Minibinder variants against an ABM domain-containing protein

Target, an ABM domain-containing protein from Gammaproteobacteria: MMVTHTTVVRAVRGRSEQLGQCLHTLQEPMQQMVGCLGFEVAQVKEDPAVWQLQGRWQSDAALHDFFAAPRLQQVFDQAIRHCLLASVEC

Starting binder, 77 residues: SLKRIFKRFVREGDEDAAFYLLLLSVFNVNAELDEDESEEEMQRKALRQQRKLKKRAKRIFNEVKKQLEEGEDDDDN

The target site combines helices and strands. Its hydrophobic residues include Phe67, Leu72, Phe76, Ile80 and Val88, with polar contacts available at His64, Gln73, Asp77, Arg13 and Arg15. The binder covers it with three helices and a loop that pairs with the target's backbone at Ala86 and Val88.

All structures, and the direction of every binding change, are computed predictions that no measurement has confirmed. Each variant is compared with the parent sequence, meaning the best binder so far, and all mutations are in the binder.

1. Phe9 to Arg is predicted to impair binding severely. In the parent, this helix 1 ring rests against target His64, Phe67 and Ala68. With arginine the binder cannot be placed reliably, suggesting that a flexible, charged chain is a poor substitute for the ring.

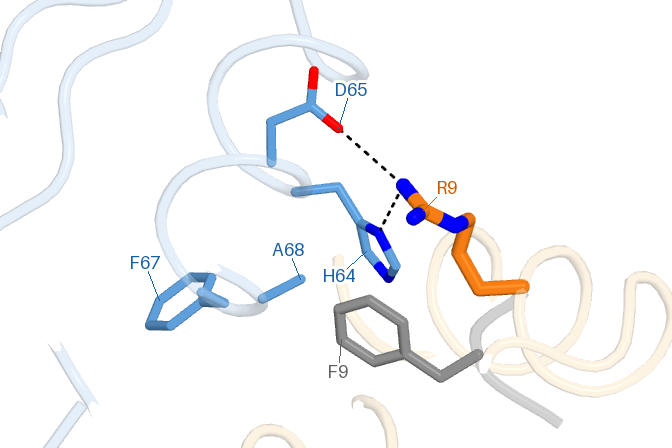
Phe9 to Arg near target His64, Phe67 and Ala68, with the old side chain gray, the new one orange and target residues blue. Dashes in these pictures mark polar contacts in a single prediction; the text goes by what most predictions agree on, which may be fewer bonds.

2. Leu2 to Phe comes out behind in the prediction. The helix 1 leucine touches target His5 and Phe67, whereas the larger ring finds no steady partner. Binder Arg8 replaces Glu12 in hydrogen bonding to target His64, and binder Glu35 loses its salt bridge to target Arg13.

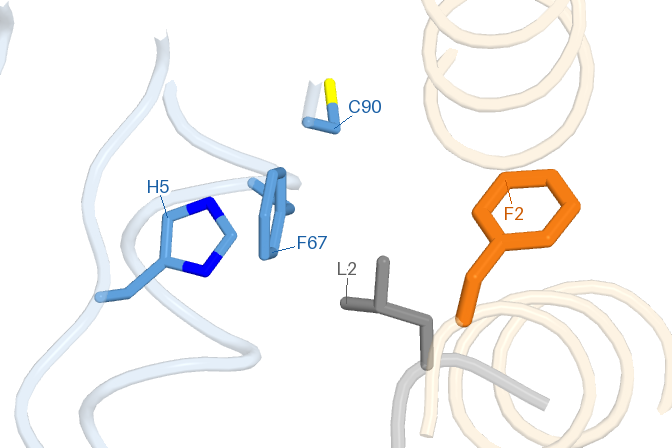
Leu2 to Phe, with target His5, Phe67 and Cys90.

3. With Leu24 to Phe, the modelled interface deteriorates. This helix 2 position keeps target Phe67, Leu72, Phe76 and Val88 and adds Thr7 and Cys90, while binder Glu39 stops packing against target Arg15. The ring reaches further but may fit less comfortably.

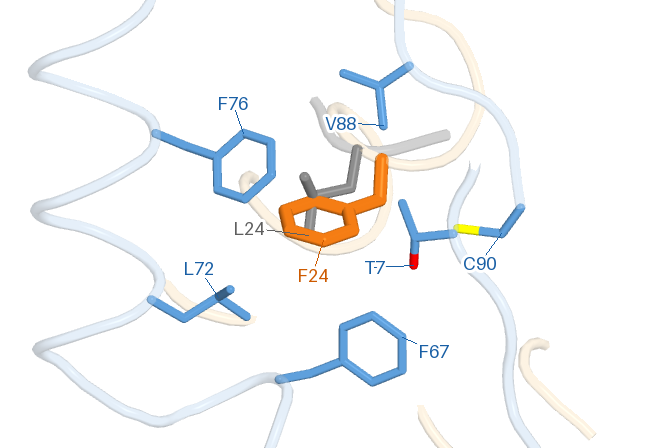
Leu24 to Phe among target Phe67, Leu72, Phe76 and Val88.

4. Glu12 to Ser with Gln43 to Lys is predicted to diminish binding. The short serine in helix 1 loses the hydrogen bond to target His64. The lysine in helix 3 stays against target Cys83 but drops the bond to the Arg81 backbone, and binder Glu35 leaves target Arg13. Either mutation could be responsible.

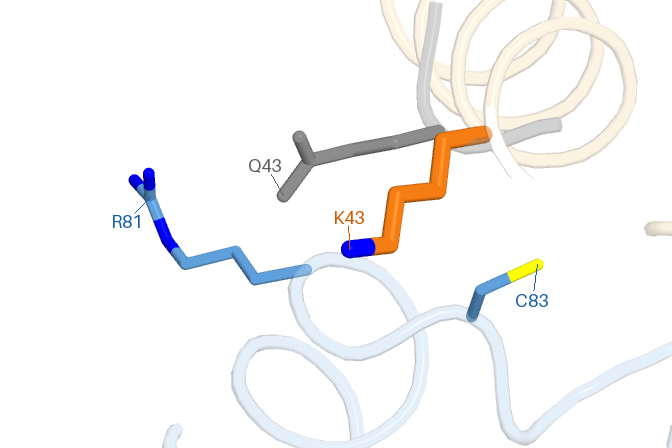
Gln43 to Lys beside target Arg81 and Cys83.

5. Asn28 to Glu with Ala46 to Lys comes out far behind in the prediction. Loop position 28 still meets target Ser87, while position 46 in helix 3 trades a faint contact with target Ile80 for packing against Val12. Binder Ile5 and Leu24 both lose target Phe67. The new charges may disturb the wider fit, though their effects cannot be separated.

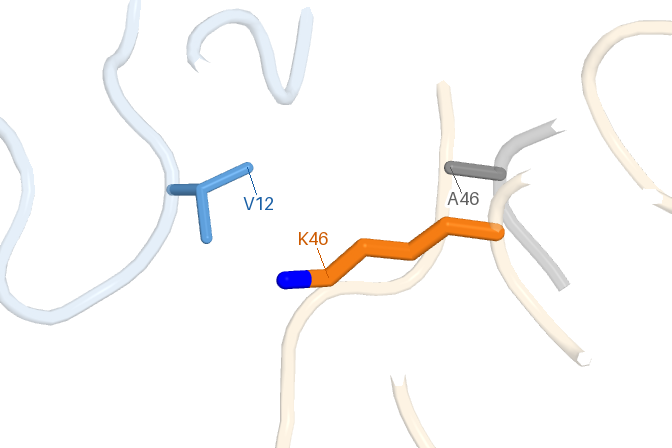
Ala46 to Lys near target Val12, with the parent binder overlaid on the new pose.

6. Leu23 to Met is predicted to impair binding. Leucine in helix 2 lies against target Ile80, but methionine holds no lasting contact, perhaps because its unbranched chain is more mobile.

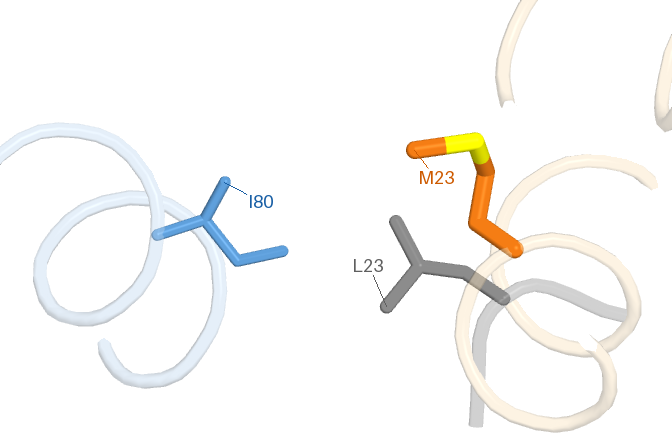
Leu23 to Met, with target Ile80.

7. On mutating Phe27 to Ile, the modelled interface deteriorates sharply. The loop phenylalanine contacts target Ile80, Leu85, Ala86 and Val88, and its backbone bonds to that of Val88. Isoleucine only grazes Val88, and the binder shifts, losing contacts from helices 1 and 2. A side chain branched next to the backbone may suit this position poorly.

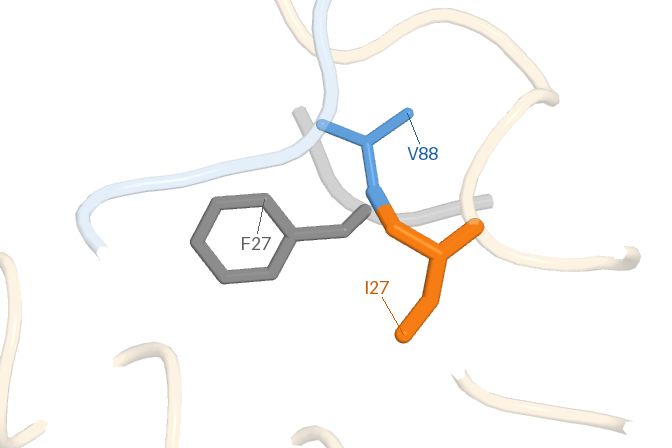
Phe27 to Ile near target Val88, with the parent binder overlaid on the new pose.

8. Tyr20 to Leu leaves predicted binding about the same. The helix 2 leucine keeps the contact with target Gln73 and adds Leu72, so the aromatic ring appears dispensable. The parent sequence is unchanged.

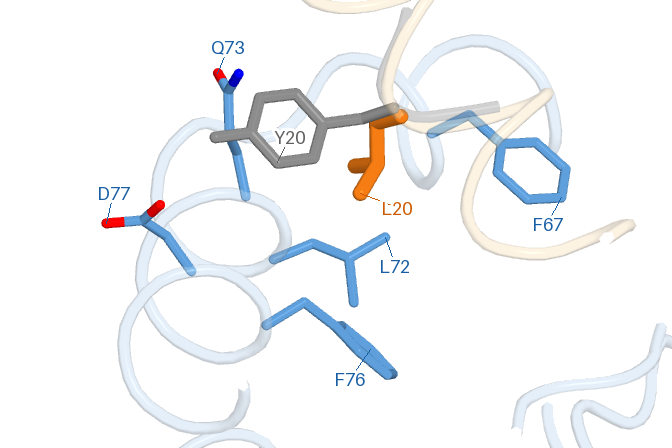
Tyr20 to Leu near target Leu72, Gln73 and Phe76.

9. Ala17 to Gly with Tyr20 to Leu is predicted to boost binding. Leu20 again meets target Leu72 and Gln73. Position 17, also in helix 2, gives up target Ala68 and only brushes Phe67 and Gln73. Since Leu20 alone is neutral, the gain points to glycine, at least alongside that leucine. Removing the methyl group may let the helix settle closer, although the contacts do not establish this. Both mutations enter the parent sequence.

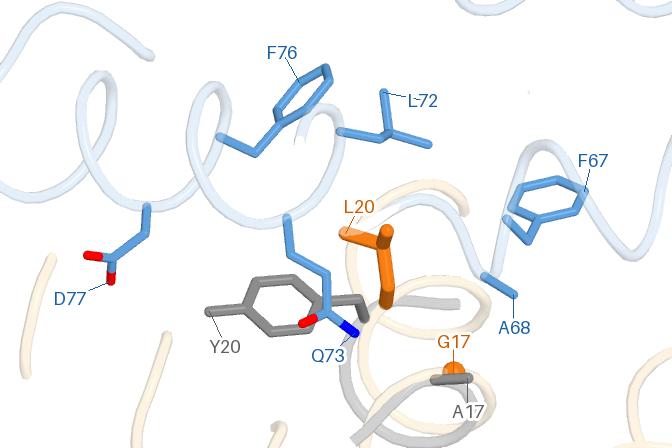
Ala17 to Gly and Tyr20 to Leu, with target Phe67, Ala68, Leu72 and Gln73.

10. Gln50 to Met comes out behind in the prediction. Both side chains reach target Ile80 from helix 3, but methionine cannot donate glutamine's hydrogen bond to target Asp77, which is the likely cost. Binder Phe27 also loses target Ala86.

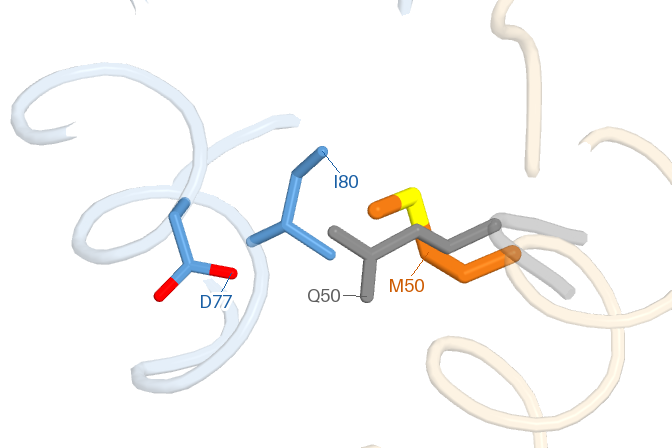
Gln50 to Met beside target Asp77 and Ile80.

11. Gly17 to Tyr is predicted to diminish binding greatly. Glycine sits just within reach of target Phe67 and Gln73, and tyrosine yields no dependable bound arrangement. There is probably no room for a ring here.

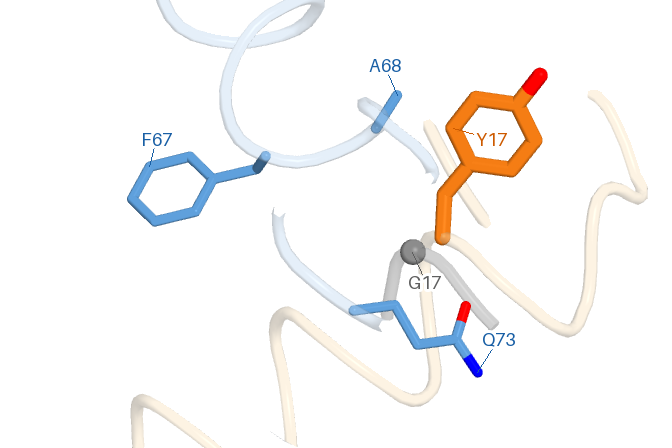
Gly17 to Tyr, with target Phe67, Ala68 and Gln73.

12. With Phe27 to Leu, the modelled interface improves. Leucine gives up the ring's packing and the backbone bond to target Val88, and only skims Cys90, so its own contacts do not explain the gain. Elsewhere, binder Asp16 gains a hydrogen bond to target Gln73 and binder Ile5 reaches target Asp60, while binder Leu23, Leu24 and Asn28 lose target Ile80, Val88 and Ser87, respectively. Leucine may allow a rearrangement that isoleucine does not, though the two are tested on different parents. Leu27 is carried forward.

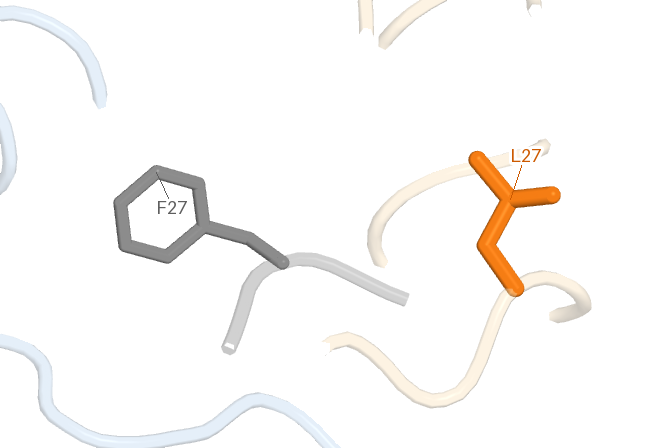
Phe27 to Leu, with the parent binder overlaid on the new pose.

13. Gly17 to Trp with Asn28 to Ile is predicted to impair binding severely. In the parent, Gly17 lies close to target Phe67 and Asn28 hydrogen bonds to the target's Cys90 backbone. The variant has no reliable placement. Crowding at 17 would agree with the tyrosine result, but losing the asparagine amide may also matter.

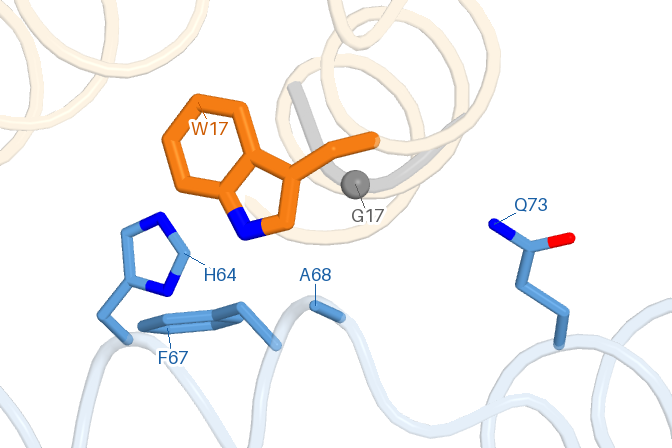
Gly17 to Trp near target His64, Phe67, Ala68 and Gln73.

14. Glu35 to Trp with Ala46 to Lys comes out far behind in the prediction. The loop glutamate touches target Val12 and holds Arg13 through a salt bridge and a bond to its backbone, while Ala46 lightly meets target Ile80 and Cys83. How the variant would dock is uncertain. Lys46 also appears in variant 5, but neither case isolates it.

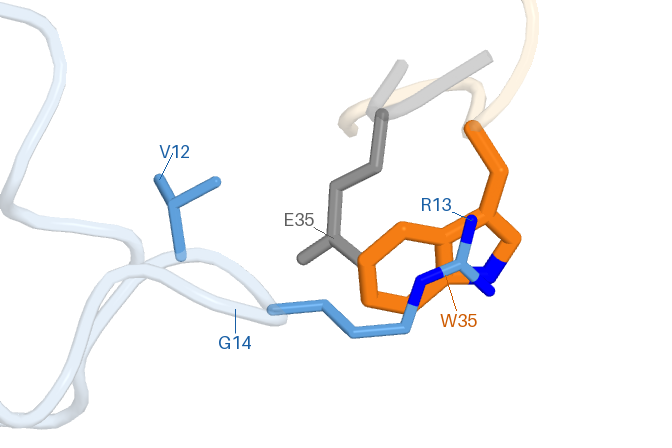
Glu35 to Trp near target Val12, Arg13 and Gly14, with the variant overlaid on the parent's pose.

15. Leu20 to Phe is predicted to diminish binding strongly. The ring keeps target Leu72 and Gln73 and adds Phe67 and Phe76, but binder Asp16 loses target Gln73 and binder Ile5 loses target Asp60. Tyrosine matches leucine in the starting design, so a ring may be costly specifically in the arrangement adopted with Gly17 and Leu27.

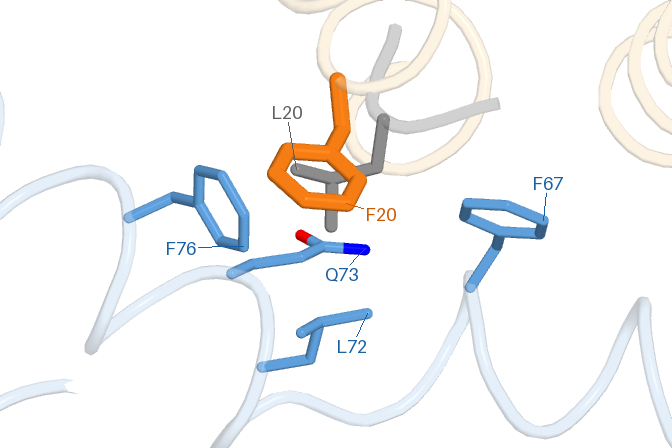
Leu20 to Phe among target Phe67, Leu72, Gln73 and Phe76.

16. With Ile5 to Leu and Leu33 to Glu, the modelled interface deteriorates greatly. Ile5 in helix 1 lies against target Asp60, Leu63 and His64, and Leu33 in the loop grazes target Val12 and Leu85. No convincing complex emerges for the variant. Altered branching at 5, a charge near hydrophobic residues at 33, or both could account for this.

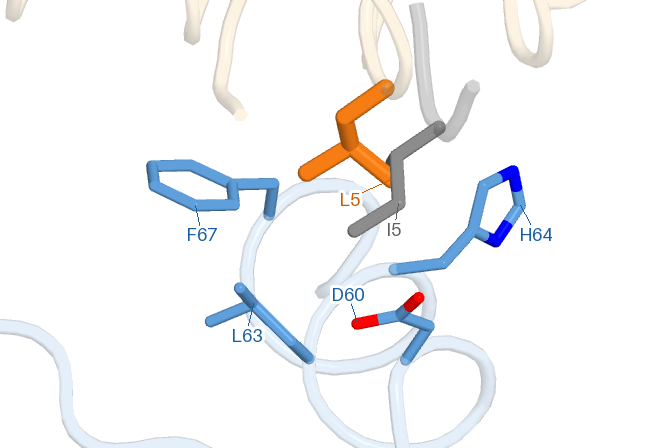
Ile5 to Leu, with target Asp60, Leu63 and His64.

17. Phe9 to Met is predicted to impair binding by a wide margin. Without the ring against target His64, Phe67 and Ala68, the binder's position is again unresolved. Taken with the arginine variant, this suggests a need for aromatic shape as well as hydrophobicity.

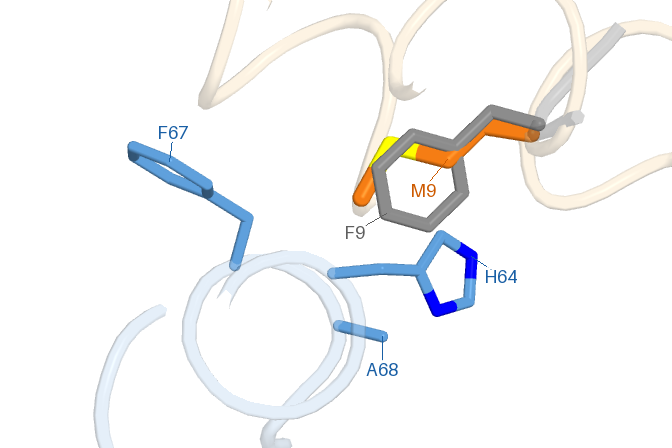
Phe9 to Met beside target His64, Phe67 and Ala68.

18. Ala31 to Phe comes out ahead in the prediction. This loop position keeps its packing and backbone bond with target Ala86, and the ring extends to Ile80 and Leu85, the patch that binder Phe27 covers in the starting design. Binder Leu33 also gains target Cys83. Covering this hydrophobic surface apparently outweighs the lost salt bridges from binder Glu35 and Asp36 to target Arg13, and a lost hydrogen bond from binder Leu24 to target Thr7. Phe31 is kept.

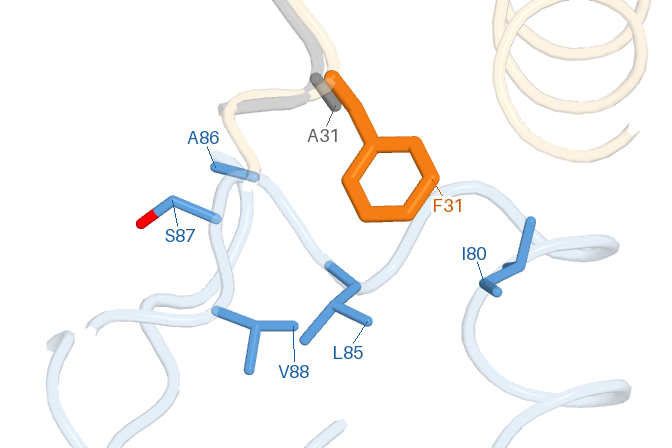
Ala31 to Phe, with target Ile80, Leu85 and Ala86.

The best design carries Gly17, Leu20, Leu27 and Phe31 and comes out far ahead of the start in the prediction. Its sequence is: SLKRIFKRFVREGDEDGAFLLLLLSVLNVNFELDEDESEEEMQRKALRQQRKLKKRAKRIFNEVKKQLEEGEDDDDN

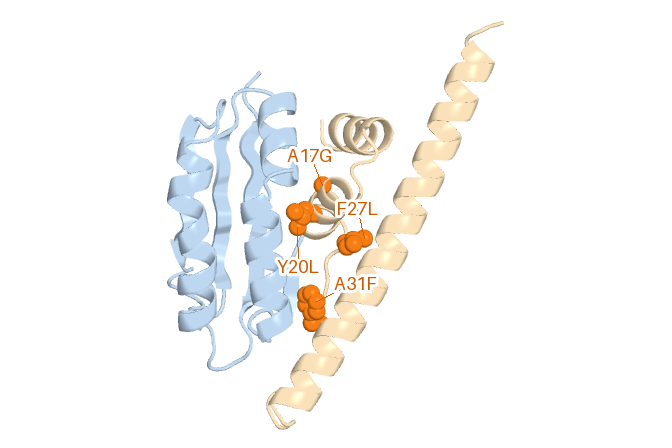
The final complex, with the target pale blue, the binder pale orange and side chains that differ from the start as orange spheres.

The predictions favor a binder that covers the target's hydrophobic surface with closely fitted side chains. Binder Phe9 supplies a ring against target His64, Phe67 and Ala68, supported by binder Leu2 and Ile5. Helix 2 does best with glycine at 17 and leucines at 20, 23 and 24, facing target Phe67, Leu72, Phe76 and Val88. In the loop, the favored combination is leucine at 27, a ring at 31 over target Ile80 and Leu85, and backbone pairing from positions 29 and 31 to target Val88 and Ala86.

Around this core, the predictions favor keeping polar partners: binder Gln50 for target Asp77 and, less certainly because they change only in paired mutations, binder Glu12, Glu35 and Gln43 for target His64, Arg13 and Arg81. They disfavor bulk at 17, phenylalanine at 2, 20 or 24, isoleucine at 27, methionine at 23 or 50, loss of the ring at 9, and possibly lysine at 46.